The surface that this nanobody covers on UPF0235 protein CAHE_0663, from Cardinium, has three parts: strands bearing several aromatic side chains, a short helix with an exposed glutamate, and a proline-rich loop near the C-terminus. The structures and binding effects described here are all inferred by computation, and none has been observed in an experiment.

The target sequence is: MTLSHPSLYFLHIYARPKSHQDKIEGWIGEGEKYILHLRVMAPPEGGKANKAIIALLAQMFGIAKSHITLVRGATARRKIFKIASWSALLAEKLPPLPPSCGKLF

The starting nanobody is: EVQLVESGGGVVQPGGSLRLSCAASGFTDGIGTMYWYRQAAGIERELIASIKLRGRANYVDSVKGRFTISRDNSENTMYLQMNSLRAEDTGLYYCATFLFENEFWRVVWGQGTLVTVSS

Computed backbone of the complex, before any changes:
């Protein structure tokens, strides 16, 4: 194991509730930063979408839901989740970089 | 300070070979998936190959069978062996990886190394 300490990690996502499926869509660039886009079937009301997003992320990472905490954006499409015990191996579970990336000038 | 530095670009004839290197430095955690992109004039950088930490490689169709990506995790270095080069392989070749920094994922890019396949 190459890590000397467990690290906390924050994942910024853009979520679309009330969709036709639960799906990790991939990275979308916003300037220099990349935001993970995803969809869930659950509606936004009553925290249902947030629960579905946590389940989807837990499935993607192969970790327990209790390791994933919503820290910002409970009622917004742009959300931030804290993920316990981050590592390079866990990072590889994220979608790959897009086929076209970077700006032309 | 995190940095990626490509090397190994040059001028070759069609059918020739080149080996590119991407040396990574300044990363405090392990480096996850690493990527090779290339950029022809007037377009965005396009993905050509990627390699996971444990060595699983993926390629776009236009380079399958001709290019081989590899990595040496003890040296934090990635390689691209390019065989059977064609004129359309001409371009700037960039390595890239994701970095979590200052609350965001960002892409770290090298400066690029130029490959010219002249016919």

Residues are numbered sequentially along each chain, without an antibody scheme. At the start, the binder's CDR3 loop lies against the strands, around target Y9, H12, W27 and Y34. Binder T33 in CDR1 and K52, L53 and R54 in CDR2 meet the helix at target L89 and E92. Binder Y35 and the framework residues Y37, R45 and L47 hydrogen-bond to the loop's backbone, from target L97 to C101. Each candidate is made from the running best and compared with it, and every replacement is in the binder.

With W105L, in CDR3, predicted affinity rises. The tryptophan lies against target Y9, W27, W86 and L94. Leucine rests on target W27 and Y34, keeps the backbone pairing with Y34 and adds a hydrogen bond from its backbone to Y9. Binder F100 now reaches target W86 and A91, which suggests that the smaller side chain leaves its neighbour room to settle. This candidate becomes the running best.

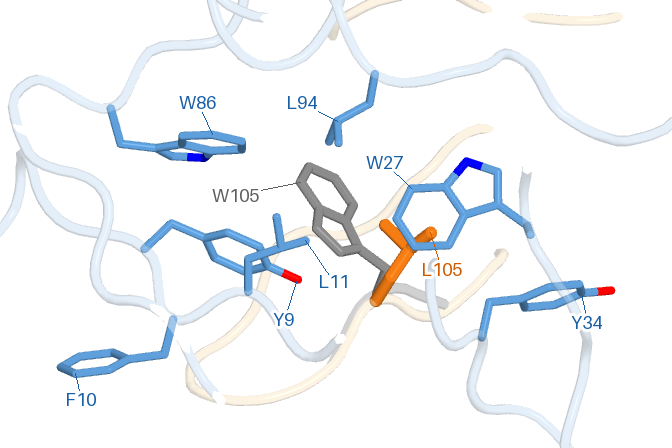
W105L is shown with the old side chain in gray, the new one in orange and target residues, including Y9, W27, Y34 and W86, in blue. The close-ups each come from a single predicted structure, whose polar contacts are dashed; the description keeps to bonds found in a majority of the models.

V107S, further along CDR3, makes predicted affinity fall. Valine sits against target Y34 and L97, whereas the small, polar serine only grazes target Y34 and L104. The binder shifts, and its Y35, Y37 and L47 lose their hydrogen bonds to the target loop. The valine's nonpolar contact may help hold that loop in place.

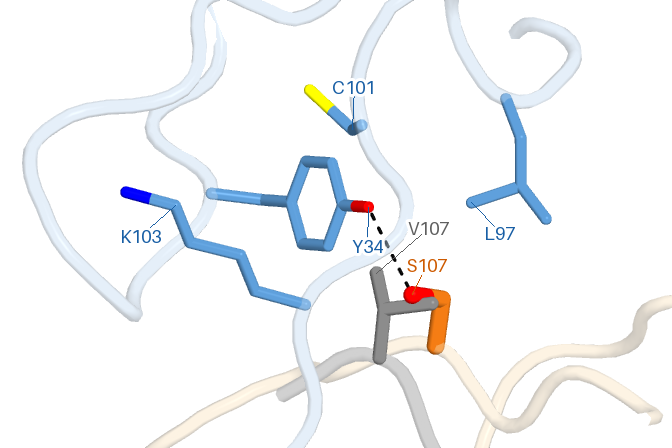
V107S is shown with target Y34, L97, C101 and K103.

Predicted affinity stays about level with L105G. Glycine gives up the side-chain contacts with target W27 and Y34 but keeps the backbone bond to Y34. Binder F100 and F98 take up contact with those two rings, perhaps making up the difference. The running best keeps leucine.

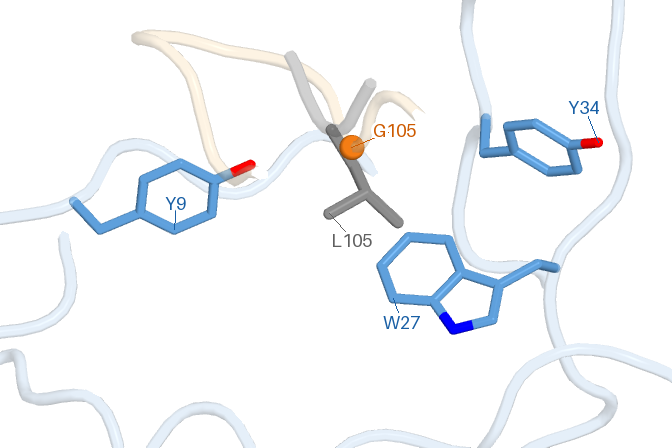
L105G appears beside target Y9, W27 and Y34.

For K52T+L105W, predicted affinity falls sharply. The pair removes the lysine that lies against target E92 and restores the bulky tryptophan. No reliable binding arrangement emerges, so there are no new contacts to read. Tryptophan has already ranked below leucine, and the size of this drop suggests that threonine adds a cost.

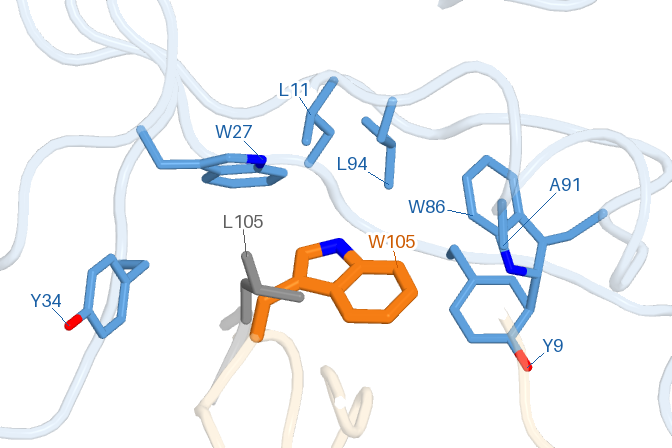
The L105W replacement is shown among target Y9, W27, Y34, W86 and L94.

Y35D, in CDR1, brings a large fall in predicted affinity. The tyrosine rests on target P96 and L97 and hydrogen-bonds to the L97 backbone. Aspartate is shorter and would put a charge beside nonpolar residues. That is a plausible cause, although this complex is too uncertain to show where the aspartate goes.

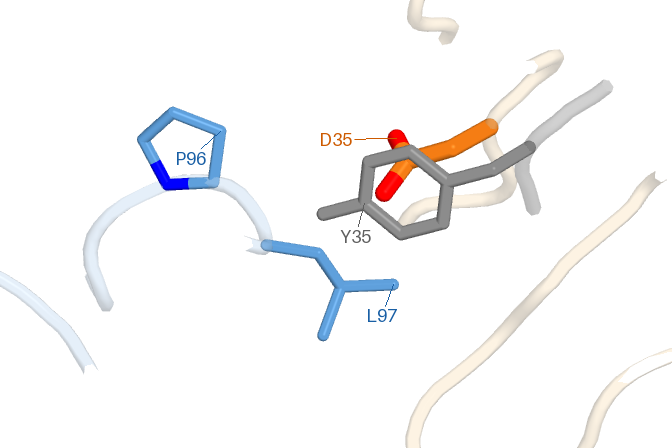
Y35D is drawn with target P96 and L97.

Predicted affinity falls with V107W. Tryptophan keeps contact with target L97, but leaves Y34 for target P98, bonding to its backbone. The binder moves, and its Y35 and Y37 both lose their hold on target L97. The large ring seems to win its new contacts at the expense of more useful ones nearby.

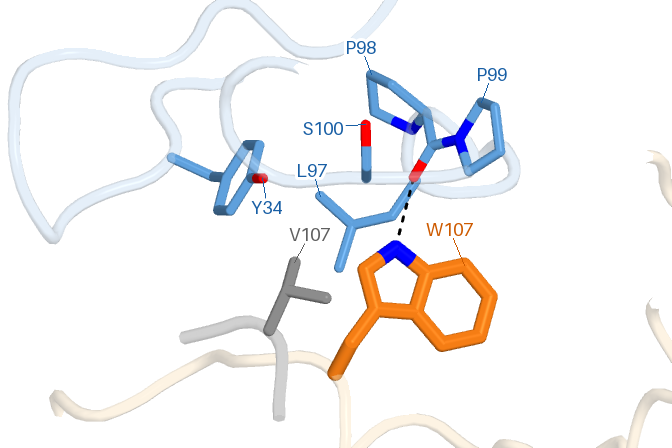
V107W is shown near target Y34, L97, P98, P99 and S100.

The candidate F98I+L105W also sees predicted affinity fall. In the running best, binder F98 touches target W27 and L97, but what isoleucine does is unknown because the binder cannot be placed with confidence. The returning tryptophan could account for the decline, so this result says little about position 98.

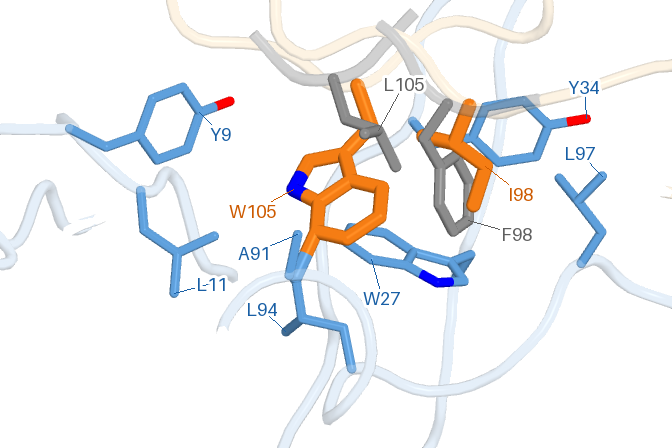
F98I+L105W appears with target residues including Y9, W27, Y34 and L97.

F104Y, in CDR3, leaves predicted affinity essentially unchanged. Either ring lies against target H12 and K33 while the backbone bonds to target Y9. Tyrosine adds a hydrogen bond to H12, and binder E103 gains a salt bridge with target R72. Such polar contacts compete with water, which may be why they bring no clear benefit. Phenylalanine stays.

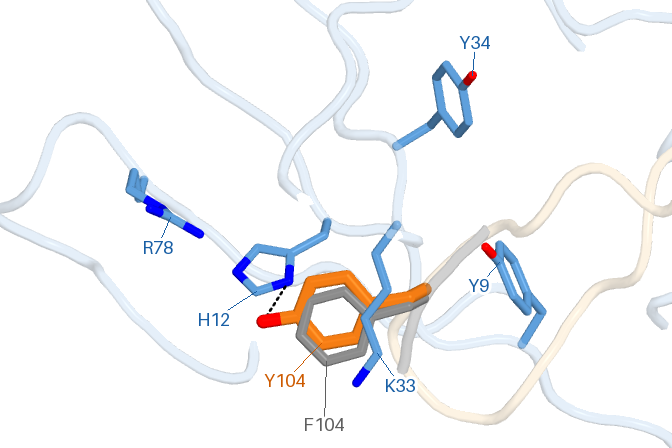
F104Y is drawn among target Y9, H12, K33, Y34 and R78.

With R54K, in CDR2, predicted affinity holds steady. Arginine and lysine both carry a positive charge on a long hydrocarbon stem, and both lean on target L89. Binder F104 picks up a contact with target I35 to no evident effect, and the replacement is not carried forward.

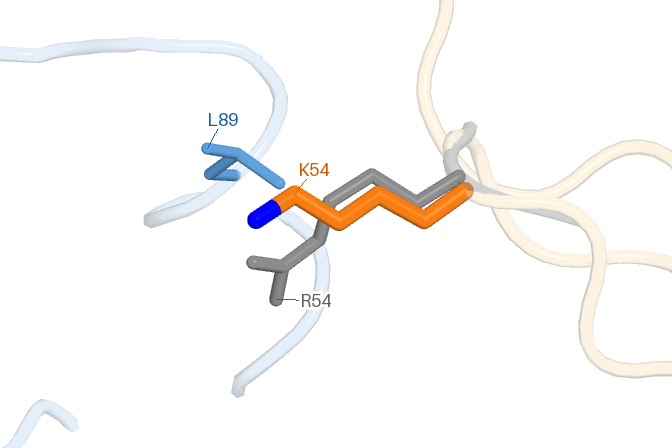
R54K is shown next to target L89.

K52N makes predicted affinity fall. Lysine lies along target E92, bringing a positive charge near the glutamate, while the shorter, neutral asparagine hardly reaches it. No other contact changes, so the loss of reach, charge or both is the likely cause.

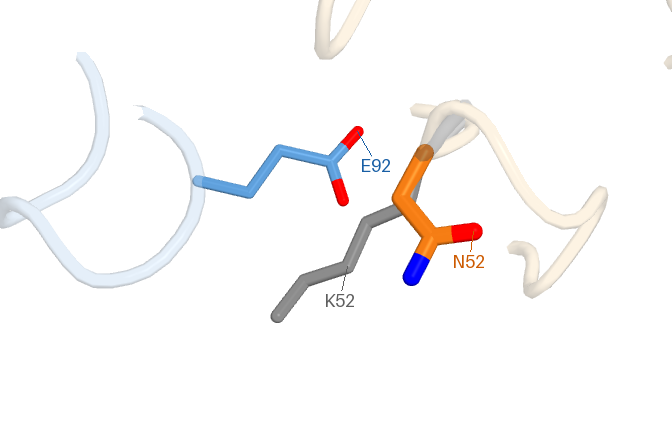
K52N is shown beside target E92.

Predicted affinity falls for L53G+E103D, which alters CDR2 and CDR3 together. Glycine keeps the backbone bond to target E92 but loses leucine's nonpolar contact with target L89. Aspartate preserves the backbone bond to target H12. Elsewhere, binder T33 loses a hydrogen bond to target E92, and binder L105 its pairing with target Y34. The cost cannot be assigned to either replacement alone.

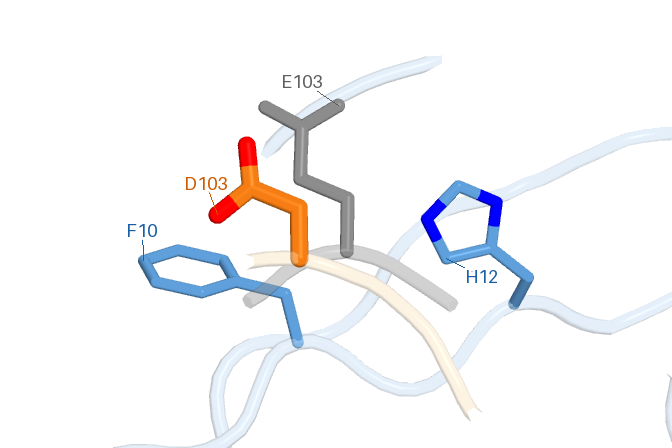
The E103D replacement is drawn with target F10 and H12.

With G32D+N102Q, in CDR1 and CDR3, predicted affinity falls. The glycine only brushes target A88 and E92, whereas aspartate meets target H5 and A91. Binder position 102 remains marginal, near target F10. New contacts form with the target's N-terminus, but binder T33 loses its hydrogen bonds to target E92, and binder L53 leaves target L89. The pair appears to trade a good grip on the helix for a poorer one elsewhere.

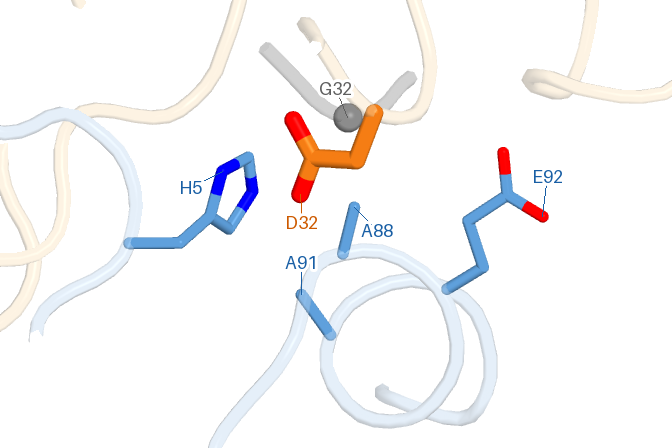
The G32D replacement appears with target H5, A88, A91 and E92.

V107M produces a fall in predicted affinity. Methionine is nonpolar like valine, yet it loses target Y34 and scarcely meets L97. Binder Y35 loses its bond to the target L97 backbone, and binder L47 parts from target P99. Hydrophobicity alone seems insufficient here, and valine's compact, branched shape probably matters.

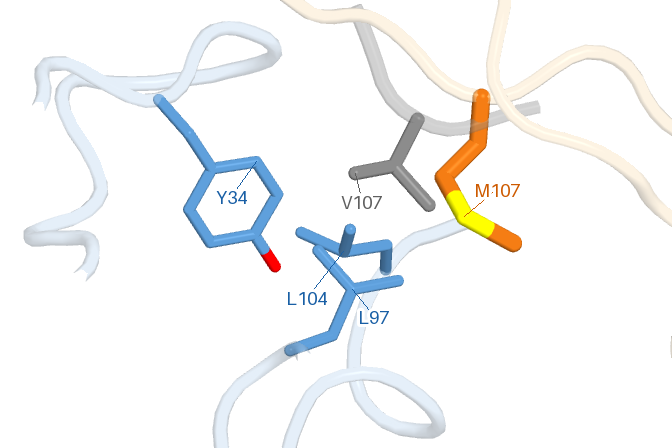
V107M is drawn near target Y34, L97 and L104.

With G30D, in CDR1, predicted affinity rises. Glycine and aspartate both sit at the rim of the interface, just grazing target A88, so the contacts do not explain the gain. Replacing a flexible glycine might steady the loop, but that is conjecture. The running best now carries G30D+W105L.

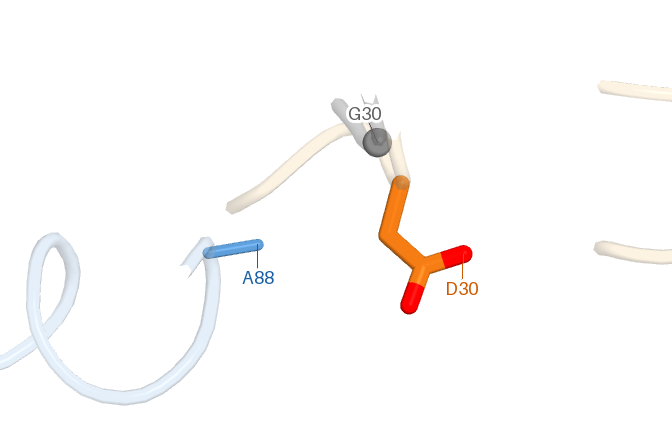
G30D is shown beside target A88.

Predicted affinity falls with F100H, in CDR3. Phenylalanine occupies a largely nonpolar patch formed by target Y9, W86, A91 and L94. The smaller, more polar histidine keeps the first three but misses L94, and probably suits these surroundings less well. Binder L105 also stops resting on target Y34, and a new contact between binder R106 and target E32 does not make up the loss.

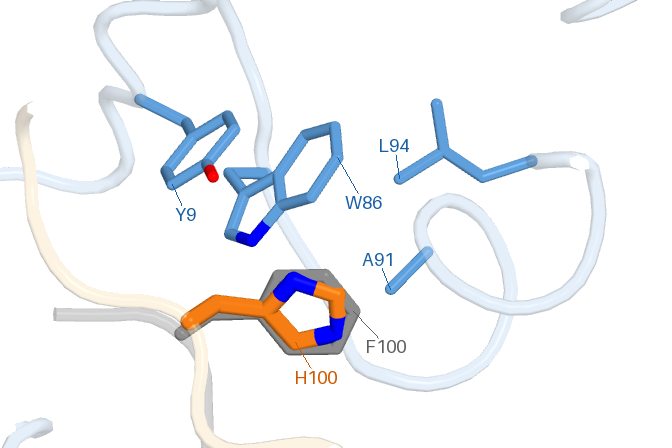
F100H appears among target Y9, W86, A91 and L94.

For F98P+E101V, both in CDR3, predicted affinity rises. Proline keeps the contact with target L97 and gives up W27, which binder F100 now reaches. Valine, like the glutamate before it, only skims target Y9. Binder E103 gains a backbone-to-backbone bond with target H12 and a contact with target I80. CDR3 may therefore sit better along the strands, though neither replacement can be credited separately. Both join the running best.

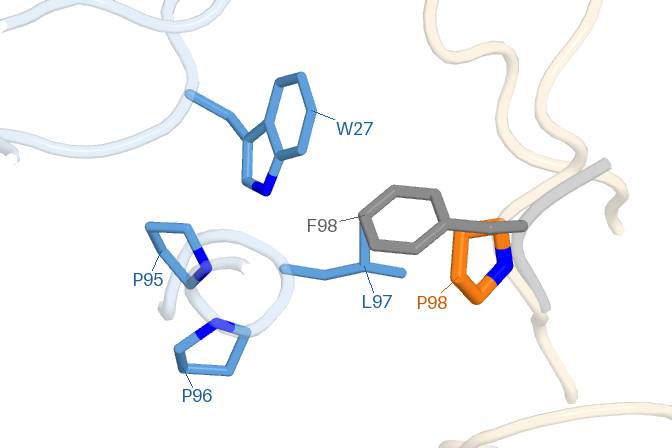
The F98P replacement is shown with target W27, P95, P96 and L97.

V107P makes predicted affinity fall. Proline retains valine's contacts with target Y34 and L97 and adds target C101, but binder Y35, Y37 and R45 lose hydrogen bonds to the target loop. As with serine, tryptophan and methionine here, the disturbance extends to other residues, suggesting that valine helps set how the loop lies across the binder.

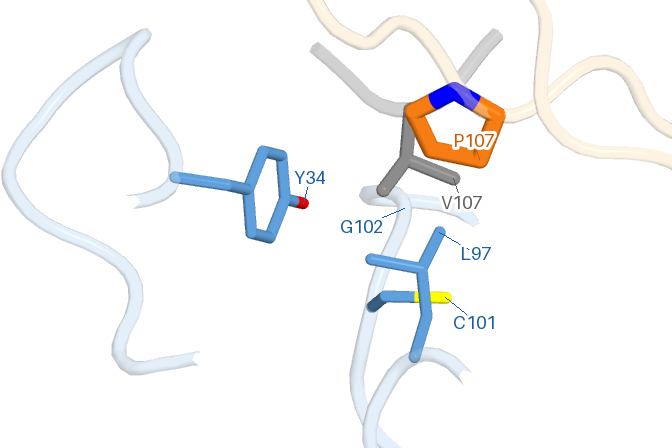
V107P is drawn with target Y34, L97, C101 and G102.

Predicted affinity hardly moves with F104W. Tryptophan keeps the backbone bond to target Y9 and the contacts with target H12, K33 and I35, and it also reaches Y34. The site appears to accept a range of aromatic rings without rewarding extra size. The running best retains phenylalanine.

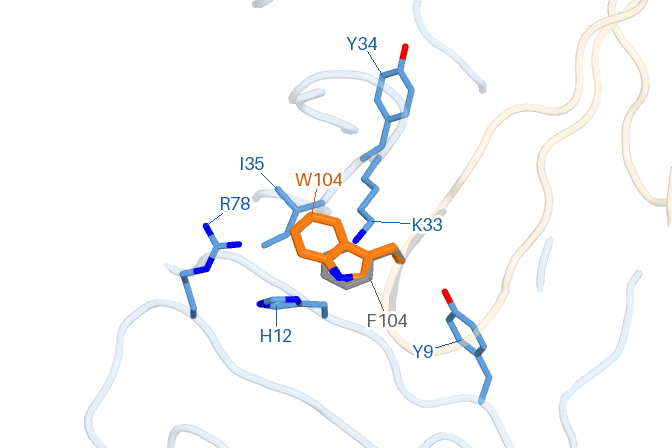
F104W is shown among target Y9, H12, K33, Y34 and I35.

L105A leaves predicted affinity about the same. Alanine keeps target W27 and the backbone pairing with Y34, gains a backbone bond to Y9, and loses side-chain contact with Y34 and L97. The binder shifts, so that its Y35 and Y37 exchange their hydrogen bonds to the loop for contact with target P98. Those bonds can apparently be spared when other contacts compensate. Leucine remains in the running best.

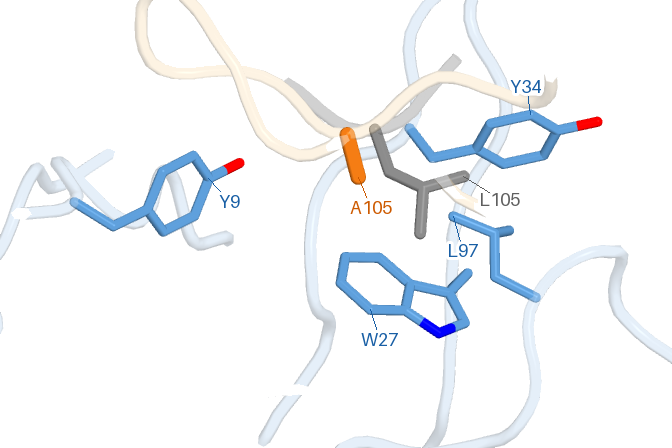
L105A appears with target Y9, W27, Y34 and L97.

The best design in the series is G30D+F98P+E101V+W105L. Its predicted affinity is far above that of the start, and its interface is modelled with confidence.

Its sequence is: EVQLVESGGGVVQPGGSLRLSCAASGFTDDIGTMYWYRQAAGIERELIASIKLRGRANYVDSVKGRFTISRDNSENTMYLQMNSLRAEDTGLYYCATPLFVNEFLRVVWGQGTLVTVSS

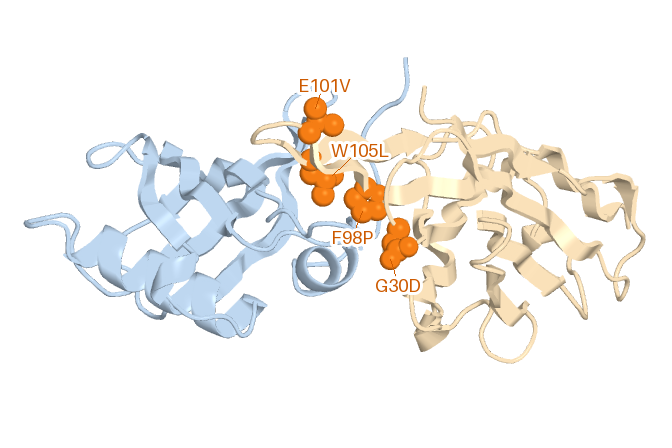
The whole final complex is shown with the target in pale blue, the binder in pale orange and the side chains that differ from the start as orange spheres.

Along the target's strands, the predictions favor a CDR3 that pairs its backbone with target H12 and Y34 and places a nonpolar ring, binder F100, against target Y9, W27, W86, A91 and L94. Histidine serves less well there. Binder position 104 accepts phenylalanine, tyrosine or tryptophan, while position 105 does about equally well with leucine, alanine or glycine. Binder P98 and V101 are favored as a pair, and D30 is favored for reasons the contacts leave open.

At the helix, the predictions favor the long, positive binder K52 beside target E92, supported by hydrogen bonds from binder T33 and the L53 backbone. Target L89 is covered by binder L53 and by either arginine or lysine at 54. Along the proline-rich loop, the preference is for tyrosine at binder position 35 and compact valine at 107, both against target L97, with binder Y37, R45 and L47 holding the loop's backbone. The changes to avoid, as modelled, are aspartate at binder position 35, a short neutral residue at 52, tryptophan at 105, and replacements at 107 that loosen the binder's hold on that loop.